Fitting a Nanobody to a Fungal DRBM Domain

A surface that mixes hydrocarbon with charge asks a binder to bury the one without leaving the other unpartnered. This site, on a DRBM domain-containing protein from Mycenaceae, posed that problem across helices, strands and a loop, with leucines and valines lying among aspartates, glutamines and a lysine. All structures and changes in binding described here were computed, not measured.

Target sequence: MASSVTRMNNYLQSKGQAHLLSWSESSSGPSNQIAWTIQCKVDGDVLGTGVADTKASAREAAASQALQTLGL

Starting nanobody sequence: QVQLVESGGGSAQPGGSLRLSCAVSGSGILVLPAGWFRQAPGKQRELVARISLLGDDINYADSVKGRFTISRDNGWNTVYLQSNSLKPEDSAVYYCNVRVLDLEVMRRSEYWGQGTQVTVSS

Backbone model:
């Protein structure tokens, strides 16, 4: 099955609205324990938030929550 | 068709509590940021509390911080304002305000409730 990030892109593309998808990224913590926080946004509204030790994992988690928020 | 039904207003004694509710109904919608505003006679409408879709970003007016709590139940698309330690200066018409995403067309619209009166006796 496609990643949650891919599924988010595909969903919005199916509606002609892919341009509404955006992400915010921030990090925190000491250099040996960096935590990435990523928000999955649709037209500026946060639909999911992910926290992980890598950007990729955080983005996937944020996308997964956004899919749940959309009931997908 | 999006509809807002506000409830929970009424009269209270100083120090009392009221729980305001705003239920949002409609087919194929997602309720985004939601909040409560209030307006007393002769004053401008002011933000009371606002809560994000995920509940992780909450703002309160300074005048109600520590006394009012906003929350939401996304399973029922309902936003609550638990108003404790009420004061006469909290008397106002309270309005629910929501931004709603129509999931069929991915378009946002803003909706306001009709208003519910809160009266705290002096």
């Amino acid at each position: 099955m496609a990643s949650s990030v891919t599924r988010m892109n595909n969903y919005l593309q199916s509606k002609g609205q892919a341009h509404l998808l955006s992400w915010s990224e921030s990090s925190s913590g000491p250099s040996n324990q960096i935590a990435w926080t990523i928000q999955c946004k649709v037209d500026g509204d946060v639909l999911g938030t992910g926290v992980a030790d890598t950007k990729a994992s955080a983005r996937e988690a944020a996308a997964s929550q956004a899919l749940q928020t959309l009931g997908l | 068709q999006v509809q807002l039904v506000e409830s929970g207003g009424g009269s209270a004694q100083p120090g009392g509590s009221l729980r305001l509710s705003c239920a949002v109904s409609g087919s194929g919608i997602l309720v985004l940021p939601a909040g409560w505003f209030r307006q007393a006679p002769g004053k401008q409408r002011e933000l009371v509390a606002r809560i994000s879709l995920l509940g992780d970003d909450i703002n309160y007016a300074d005048s109600v911080k520590g006394r009012f709590t906003i929350s939401r139940d996304n399973g029922w698309n309902t936003v609550y304002l638990q108003s404790n330690s009420l004061k006469p200066e909290d008397s106002a018409v309270y309005y629910c305000n929501v931004r709603v995403l129509d999931l069929e067309v991915m378009r946002r619209s803003e909706y306001w409730g009709q208003g519910t009166q809160v009266t705290v006796s002096s």

Residues are numbered sequentially along each chain, not by an antibody scheme. Each candidate was made by mutating the incumbent, the best nanobody up to that point, and was compared with it.

The first candidate had serine in place of Leu53 and asparagine in place of Leu54, both in CDR2. These leucines shared the target's Leu47, with the former also reaching its Thr69 and the latter its Gly48 and Gln65. With the pair in place, the binder was predicted to underperform the incumbent badly. No reliable pose emerged, probably because small polar groups could not replace the lost hydrophobic cover.

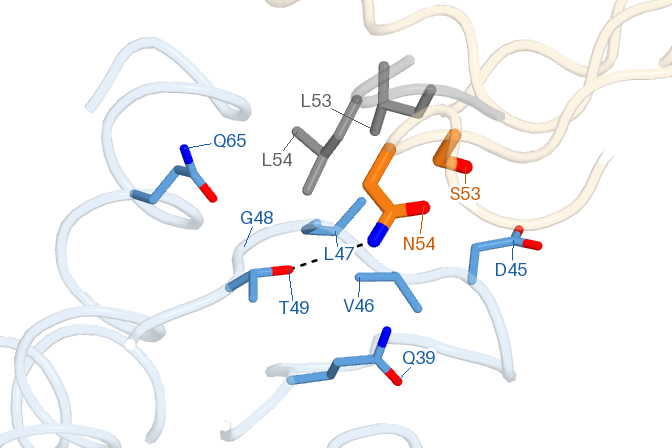
Ser53 and Asn54 near the target's Leu47, Gly48 and Gln65, with old side chains gray, new ones orange and target residues blue. Dashes in these pictures mark polar contacts in a single prediction; only those that persist from model to model count as bonds in the text.

Next came valine in place of Leu30 in CDR1, which rested on the target's Leu47 and Thr69, and lysine in place of Arg108 in CDR3, which formed salt bridges with the target's Asp43 and Asp45 and hydrogen-bonded to the Asp43 backbone. The binder was expected to bind more tightly, and became the incumbent. Lys108 kept the arginine's interactions, while Val30 only grazed the target's Thr69 and Leu70. The binder's Leu103 and Met106 newly reached the target's Leu70 and Leu20, respectively. Better seating of CDR3 may explain the gain, though neither mutation was tested alone.

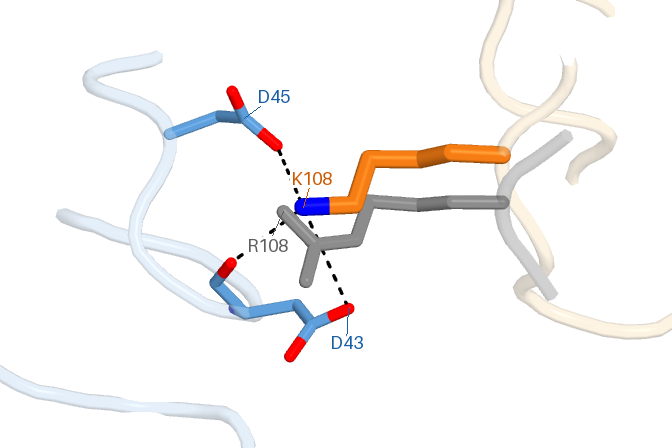
Lysine in place of Arg108, with the target's Asp43 and Asp45.

Isoleucine was then put in place of Leu54, which now lay against Leu47 and Gly48 of a target strand. Predicted binding deteriorated. Ile54 kept Gly48 but traded Leu47 for the target's Val46. The binder's Asp56 gained a hydrogen bond to the target's Gln39, while its Met106 lost Leu20. Isoleucine is as hydrophobic as leucine, so its branching next to the backbone was the likelier fault.

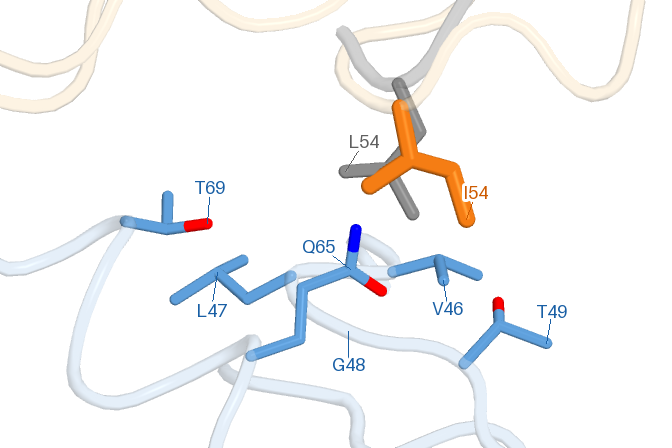
Isoleucine in place of Leu54, with the target's Val46, Leu47 and Gly48.

Another candidate had only asparagine in place of Leu54, at the same strand contact. Carrying it, the binder formed a weaker modelled interaction than the incumbent. Asn54 merely brushed the strand and the target's Gln65 and Thr69. Its amide resembles leucine in outline but presumably cost too much to bury.

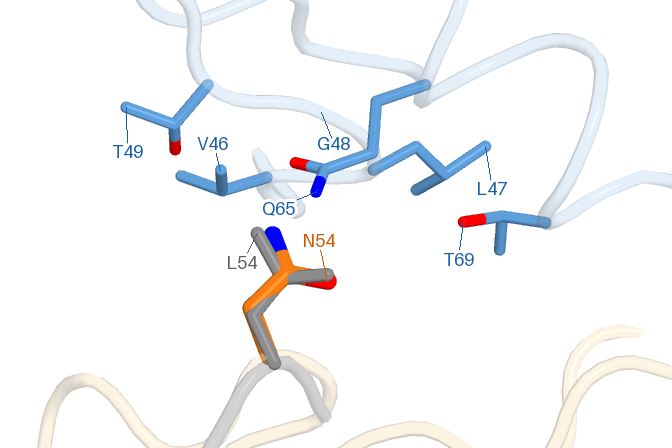
Asparagine in place of Leu54, with the target's Val46 to Thr49, Gln65 and Thr69.

Asparagine in place of Leu54 was then combined with alanine in place of Pro33, a CDR1 residue with no steady target contact. The binder was predicted to underperform the incumbent. Ala33 stayed out of contact, Asn54 only skimmed the target's Val46, and the binder's Leu53 lost the target's Thr69. The asparagine could account for the decline by itself.

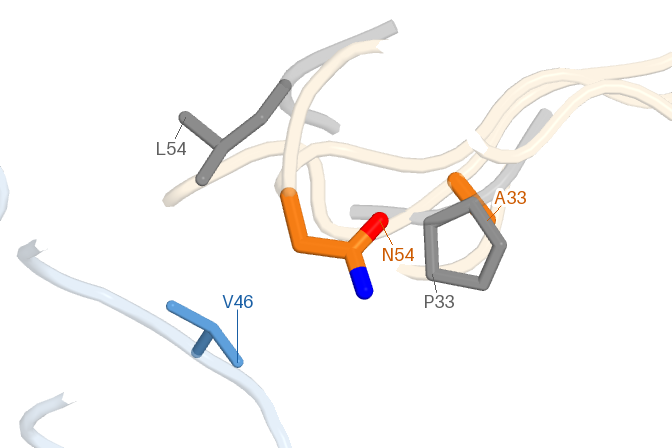
Ala33 and Asn54, with the target's Val46 drawn and the old binder laid onto the new pose.

In CDR3, isoleucine was put in place of Met106, which lay against the target's helical Lys15, Gln17 and Leu20. The binder was expected to bind less tightly. Ile106 exchanged Leu20 for the target's Tyr11. The binder's Leu103 moved its backbone hydrogen bond from Lys15 to Tyr11 and lost the target's Leu70, suggesting that branching near the backbone had shifted the loop.

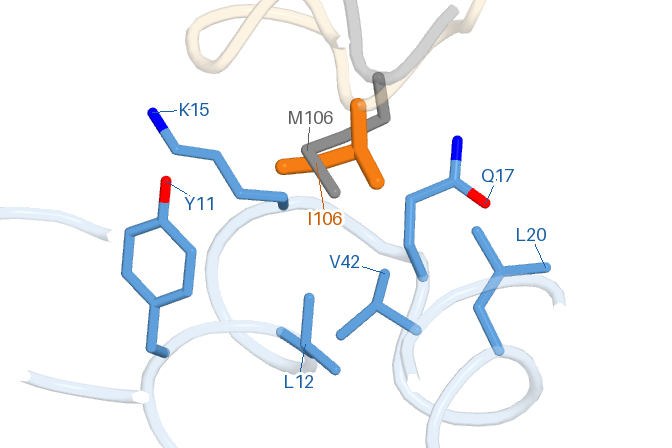
Isoleucine in place of Met106, with the target's Tyr11, Lys15, Gln17 and Leu20.

The following candidate had leucine in place of Met106 at that helical patch, and asparagine in place of Leu54 at the strand. Predicted binding deteriorated sharply. Leu106 met the target's Tyr11, Lys15 and Gln17, and the backbone bond of the binder's Leu103 again moved to Tyr11. Asn54 made only glancing contact, and the binder's Leu53 lost the target's Thr69. Disturbing both loops may have compounded the cost of asparagine.

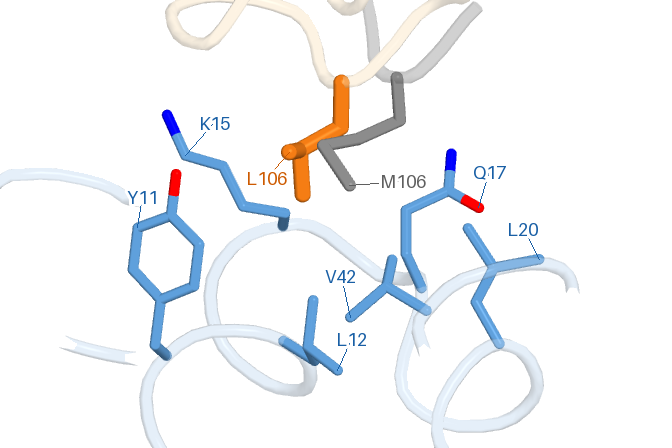
Leucine in place of Met106, with the target's Tyr11, Leu12, Lys15 and Gln17.

The same strand and helix contacts were then altered with threonine in place of Leu54 and serine in place of Met106. Carrying these, the binder formed a far weaker computed interaction, with no dependable pose. Short hydroxyl-bearing side chains probably buried too little surface.

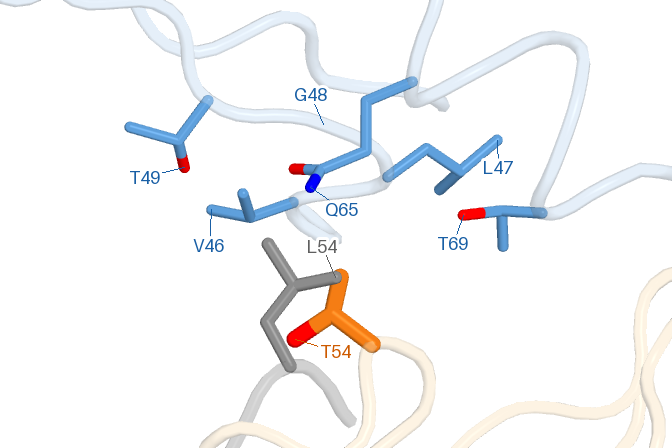
Threonine in place of Leu54, with the target's Val46, Leu47 and Gly48.

Tyrosine was next put in place of Lys108, the partner of the target's Asp43 and Asp45. The binder was predicted to fall far short of the incumbent and could not be placed with confidence. This lone mutation suggested that the acidic pair needed a positive charge, which a phenol cannot supply.

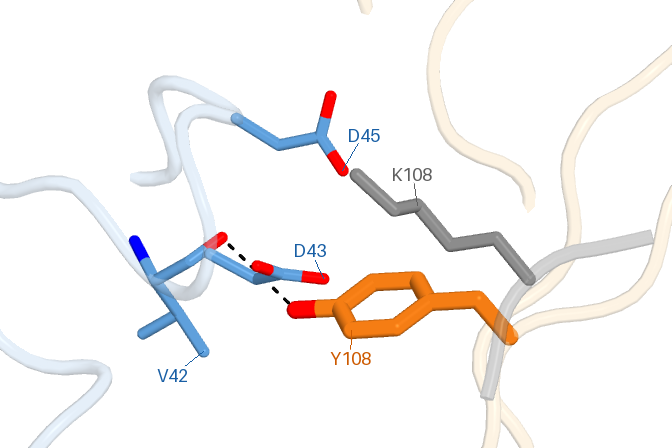
Tyrosine in place of Lys108, with the target's Val42, Asp43 and Asp45.

Histidine in place of that aspartate-binding Lys108 came with tyrosine in place of Glu104, a CDR3 residue just touching the target's Lys15. The binder was expected to bind much less tightly, and its pose was uncertain. Histidine is short and mostly uncharged at neutral pH, so it probably served the aspartates poorly, although Tyr104 may have contributed.

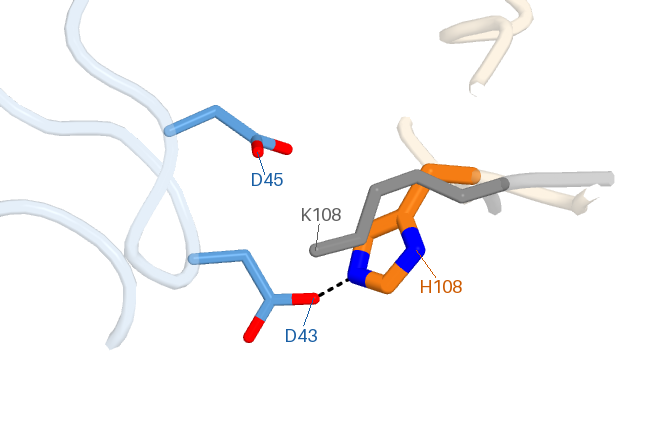
Histidine in place of Lys108, with the target's Asp43 and Asp45.

Another candidate had serine in place of Val30, lightly touching the target's Thr69 and Leu70, and histidine in place of Asp56, a CDR2 residue at the edge of the target's Thr49. Predicted binding fell steeply, leaving no credible pose. Such faint contacts did not explain so large a loss.

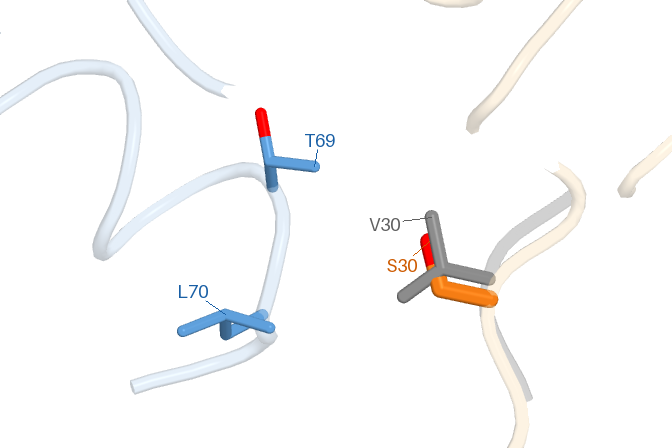
Serine in place of Val30, with the target's Thr69 and Leu70.

Valine in place of Leu103 was then paired with leucine in place of Met106. The old leucine touched the target's Leu70 and bonded through its backbone to Lys15, while the methionine covered Lys15, Gln17 and Leu20. Carrying both mutations, the binder formed a stronger predicted interaction and became the incumbent. Val103 lay against the target's Tyr11 and Leu70, with a backbone hydrogen bond to Tyr11, and Leu106 spanned its Tyr11, Leu12, Lys15 and Gln17. The binder's Glu104 gained a salt bridge and a backbone hydrogen bond to Lys15, and its Val30 settled onto the target's Thr69. Since Leu106 had also appeared in a poor candidate, the benefit may have depended on its neighbors.

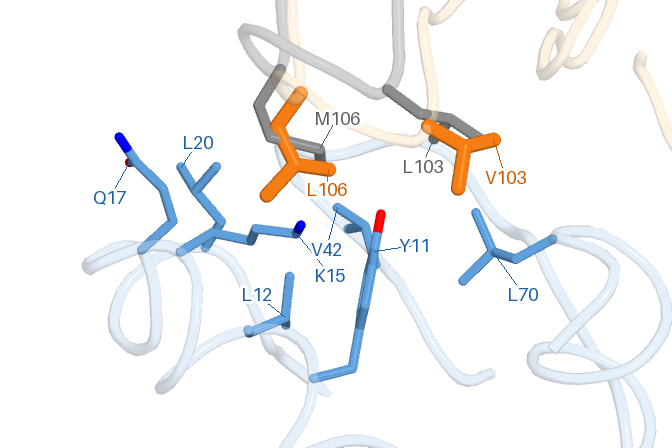
Val103 and Leu106, with the target's Tyr11, Leu12, Lys15, Gln17 and Leu70.

Next came glutamine in place of Val30, now seated on the target's Thr69 and Leu70, and lysine in place of Leu54, over its Leu47 and Gly48. The binder was predicted to underperform the incumbent by a wide margin, without a trustworthy pose. Either mutation could have forced a polar group onto a largely nonpolar patch.

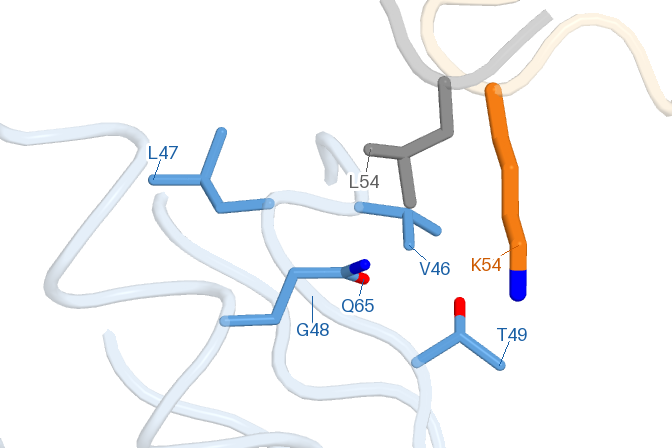
Lysine in place of Leu54, with the target's Val46, Leu47 and Gly48.

Phenylalanine in place of Leu54, at that strand contact, was accompanied by valine in place of Leu32, a CDR1 residue against the target's Asp45. The binder was expected to bind about as tightly, and the incumbent stayed. Val32 retained Asp45, while Phe54 covered the target's Val46, Leu47, Gly48 and Gln65. The ring apparently suited this surface, but the binder's Leu53 lost the target's Thr69, perhaps offsetting any gain.

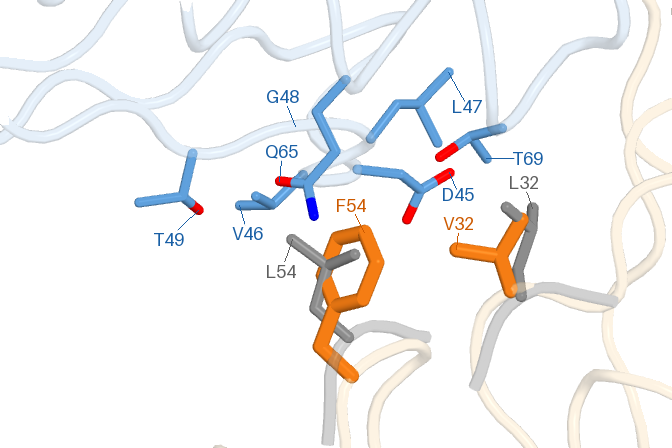
Val32 and Phe54, with the target's Asp45, Val46, Leu47, Gly48 and Gln65.

Threonine was then put in place of Val105, a CDR3 residue with no steady target contact. Predicted binding improved, and this candidate became the incumbent. Thr105 made no steady contact either, so the interface offered no explanation. A hydroxyl may simply have suited an exposed position.

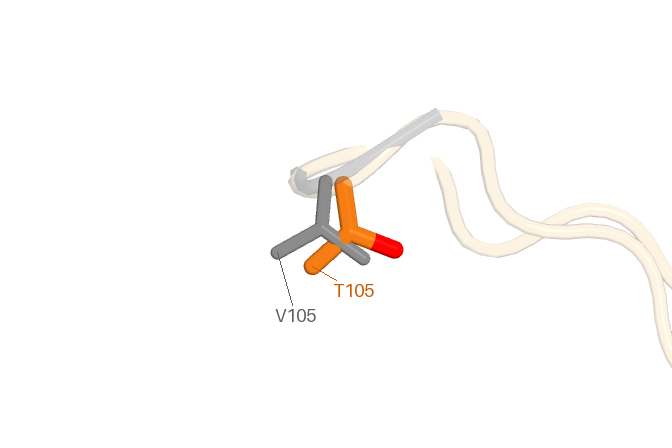
Threonine in place of Val105, with no target residue close enough to be drawn.

Also in CDR3, asparagine was put in place of Leu101, which grazed the target's Leu70, and phenylalanine in place of Val103, which sat against its Tyr11 and Leu70. Carrying these, the binder formed a much weaker modelled interaction and had no well-defined pose. The ring may have crowded that space, or Leu101 may have supported the loop.

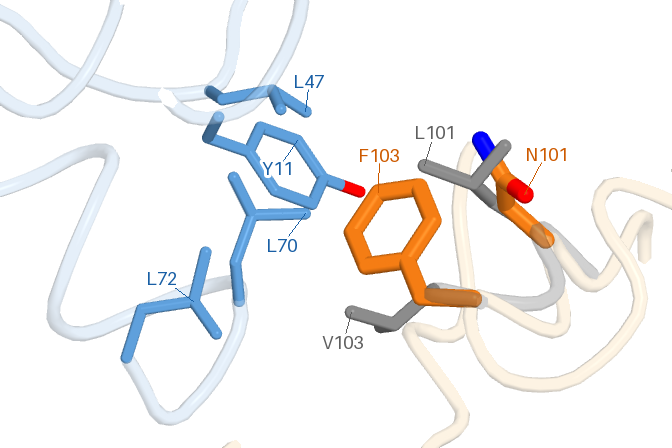
Asn101 and Phe103 near the target's Tyr11, Leu47 and Leu70, with the variant laid onto the earlier design's pose.

A further candidate had glutamate in place of Leu101, beside the target's Leu70, and isoleucine in place of Leu54, over its Leu47 and Gly48. The binder was predicted to trail the incumbent badly, and no convincing pose was found. Isoleucine had already been unfavorable alone, and a charge near Leu70 plausibly added to the cost.

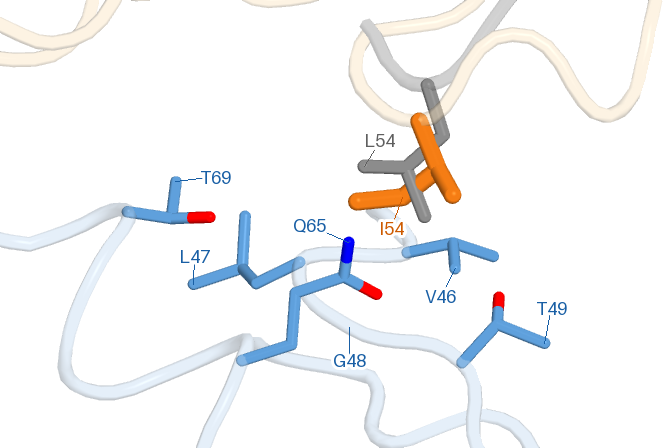
Isoleucine in place of Leu54, with the target's Val46, Leu47 and Gly48.

The best design overall therefore carried Val30, Val103, Thr105, Leu106 and Lys108. It was predicted to bind far better than the starting nanobody, through a confidently modelled interface in which its Arg99 also formed a salt bridge with the target's Asp45.

Final nanobody sequence: QVQLVESGGGSAQPGGSLRLSCAVSGSGIVVLPAGWFRQAPGKQRELVARISLLGDDINYADSVKGRFTISRDNGWNTVYLQSNSLKPEDSAVYYCNVRVLDVETLRKSEYWGQGTQVTVSS

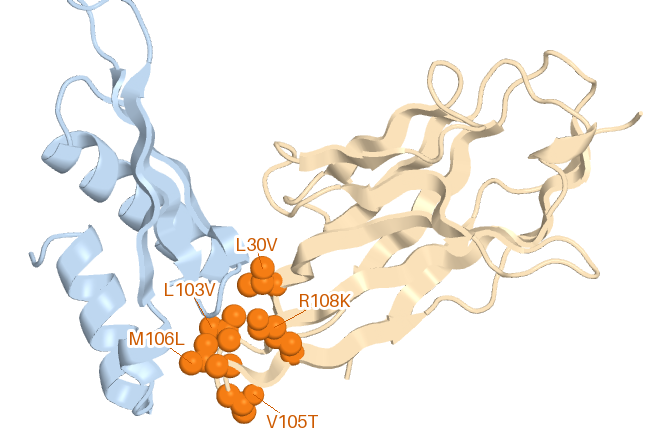
The final complex, with the target pale blue, the binder pale orange and side chains that differ from the start as orange spheres.

The predictions favored hydrophobic cover flanked by matched charges. Over the target's Leu47, Gly48, Thr69 and Leu70, they favored leucines at binder positions 53 and 54 and valine at 30, with phenylalanine at 54 tolerated alongside Val32. Around the target's Tyr11 and Lys15, they favored Val103 and Leu106 together, with Glu104 supplying a countercharge and Thr105 out of contact. The target's Asp43 and Asp45 called for a long, positive side chain at binder position 108. The choices to avoid were a polar residue or isoleucine at 54, isoleucine at 106 and loss of the charge at 108. Polar residues at 30, 53, 101 and 106 and a bulky ring at 103 also looked unfavorable, though each was seen only alongside another mutation.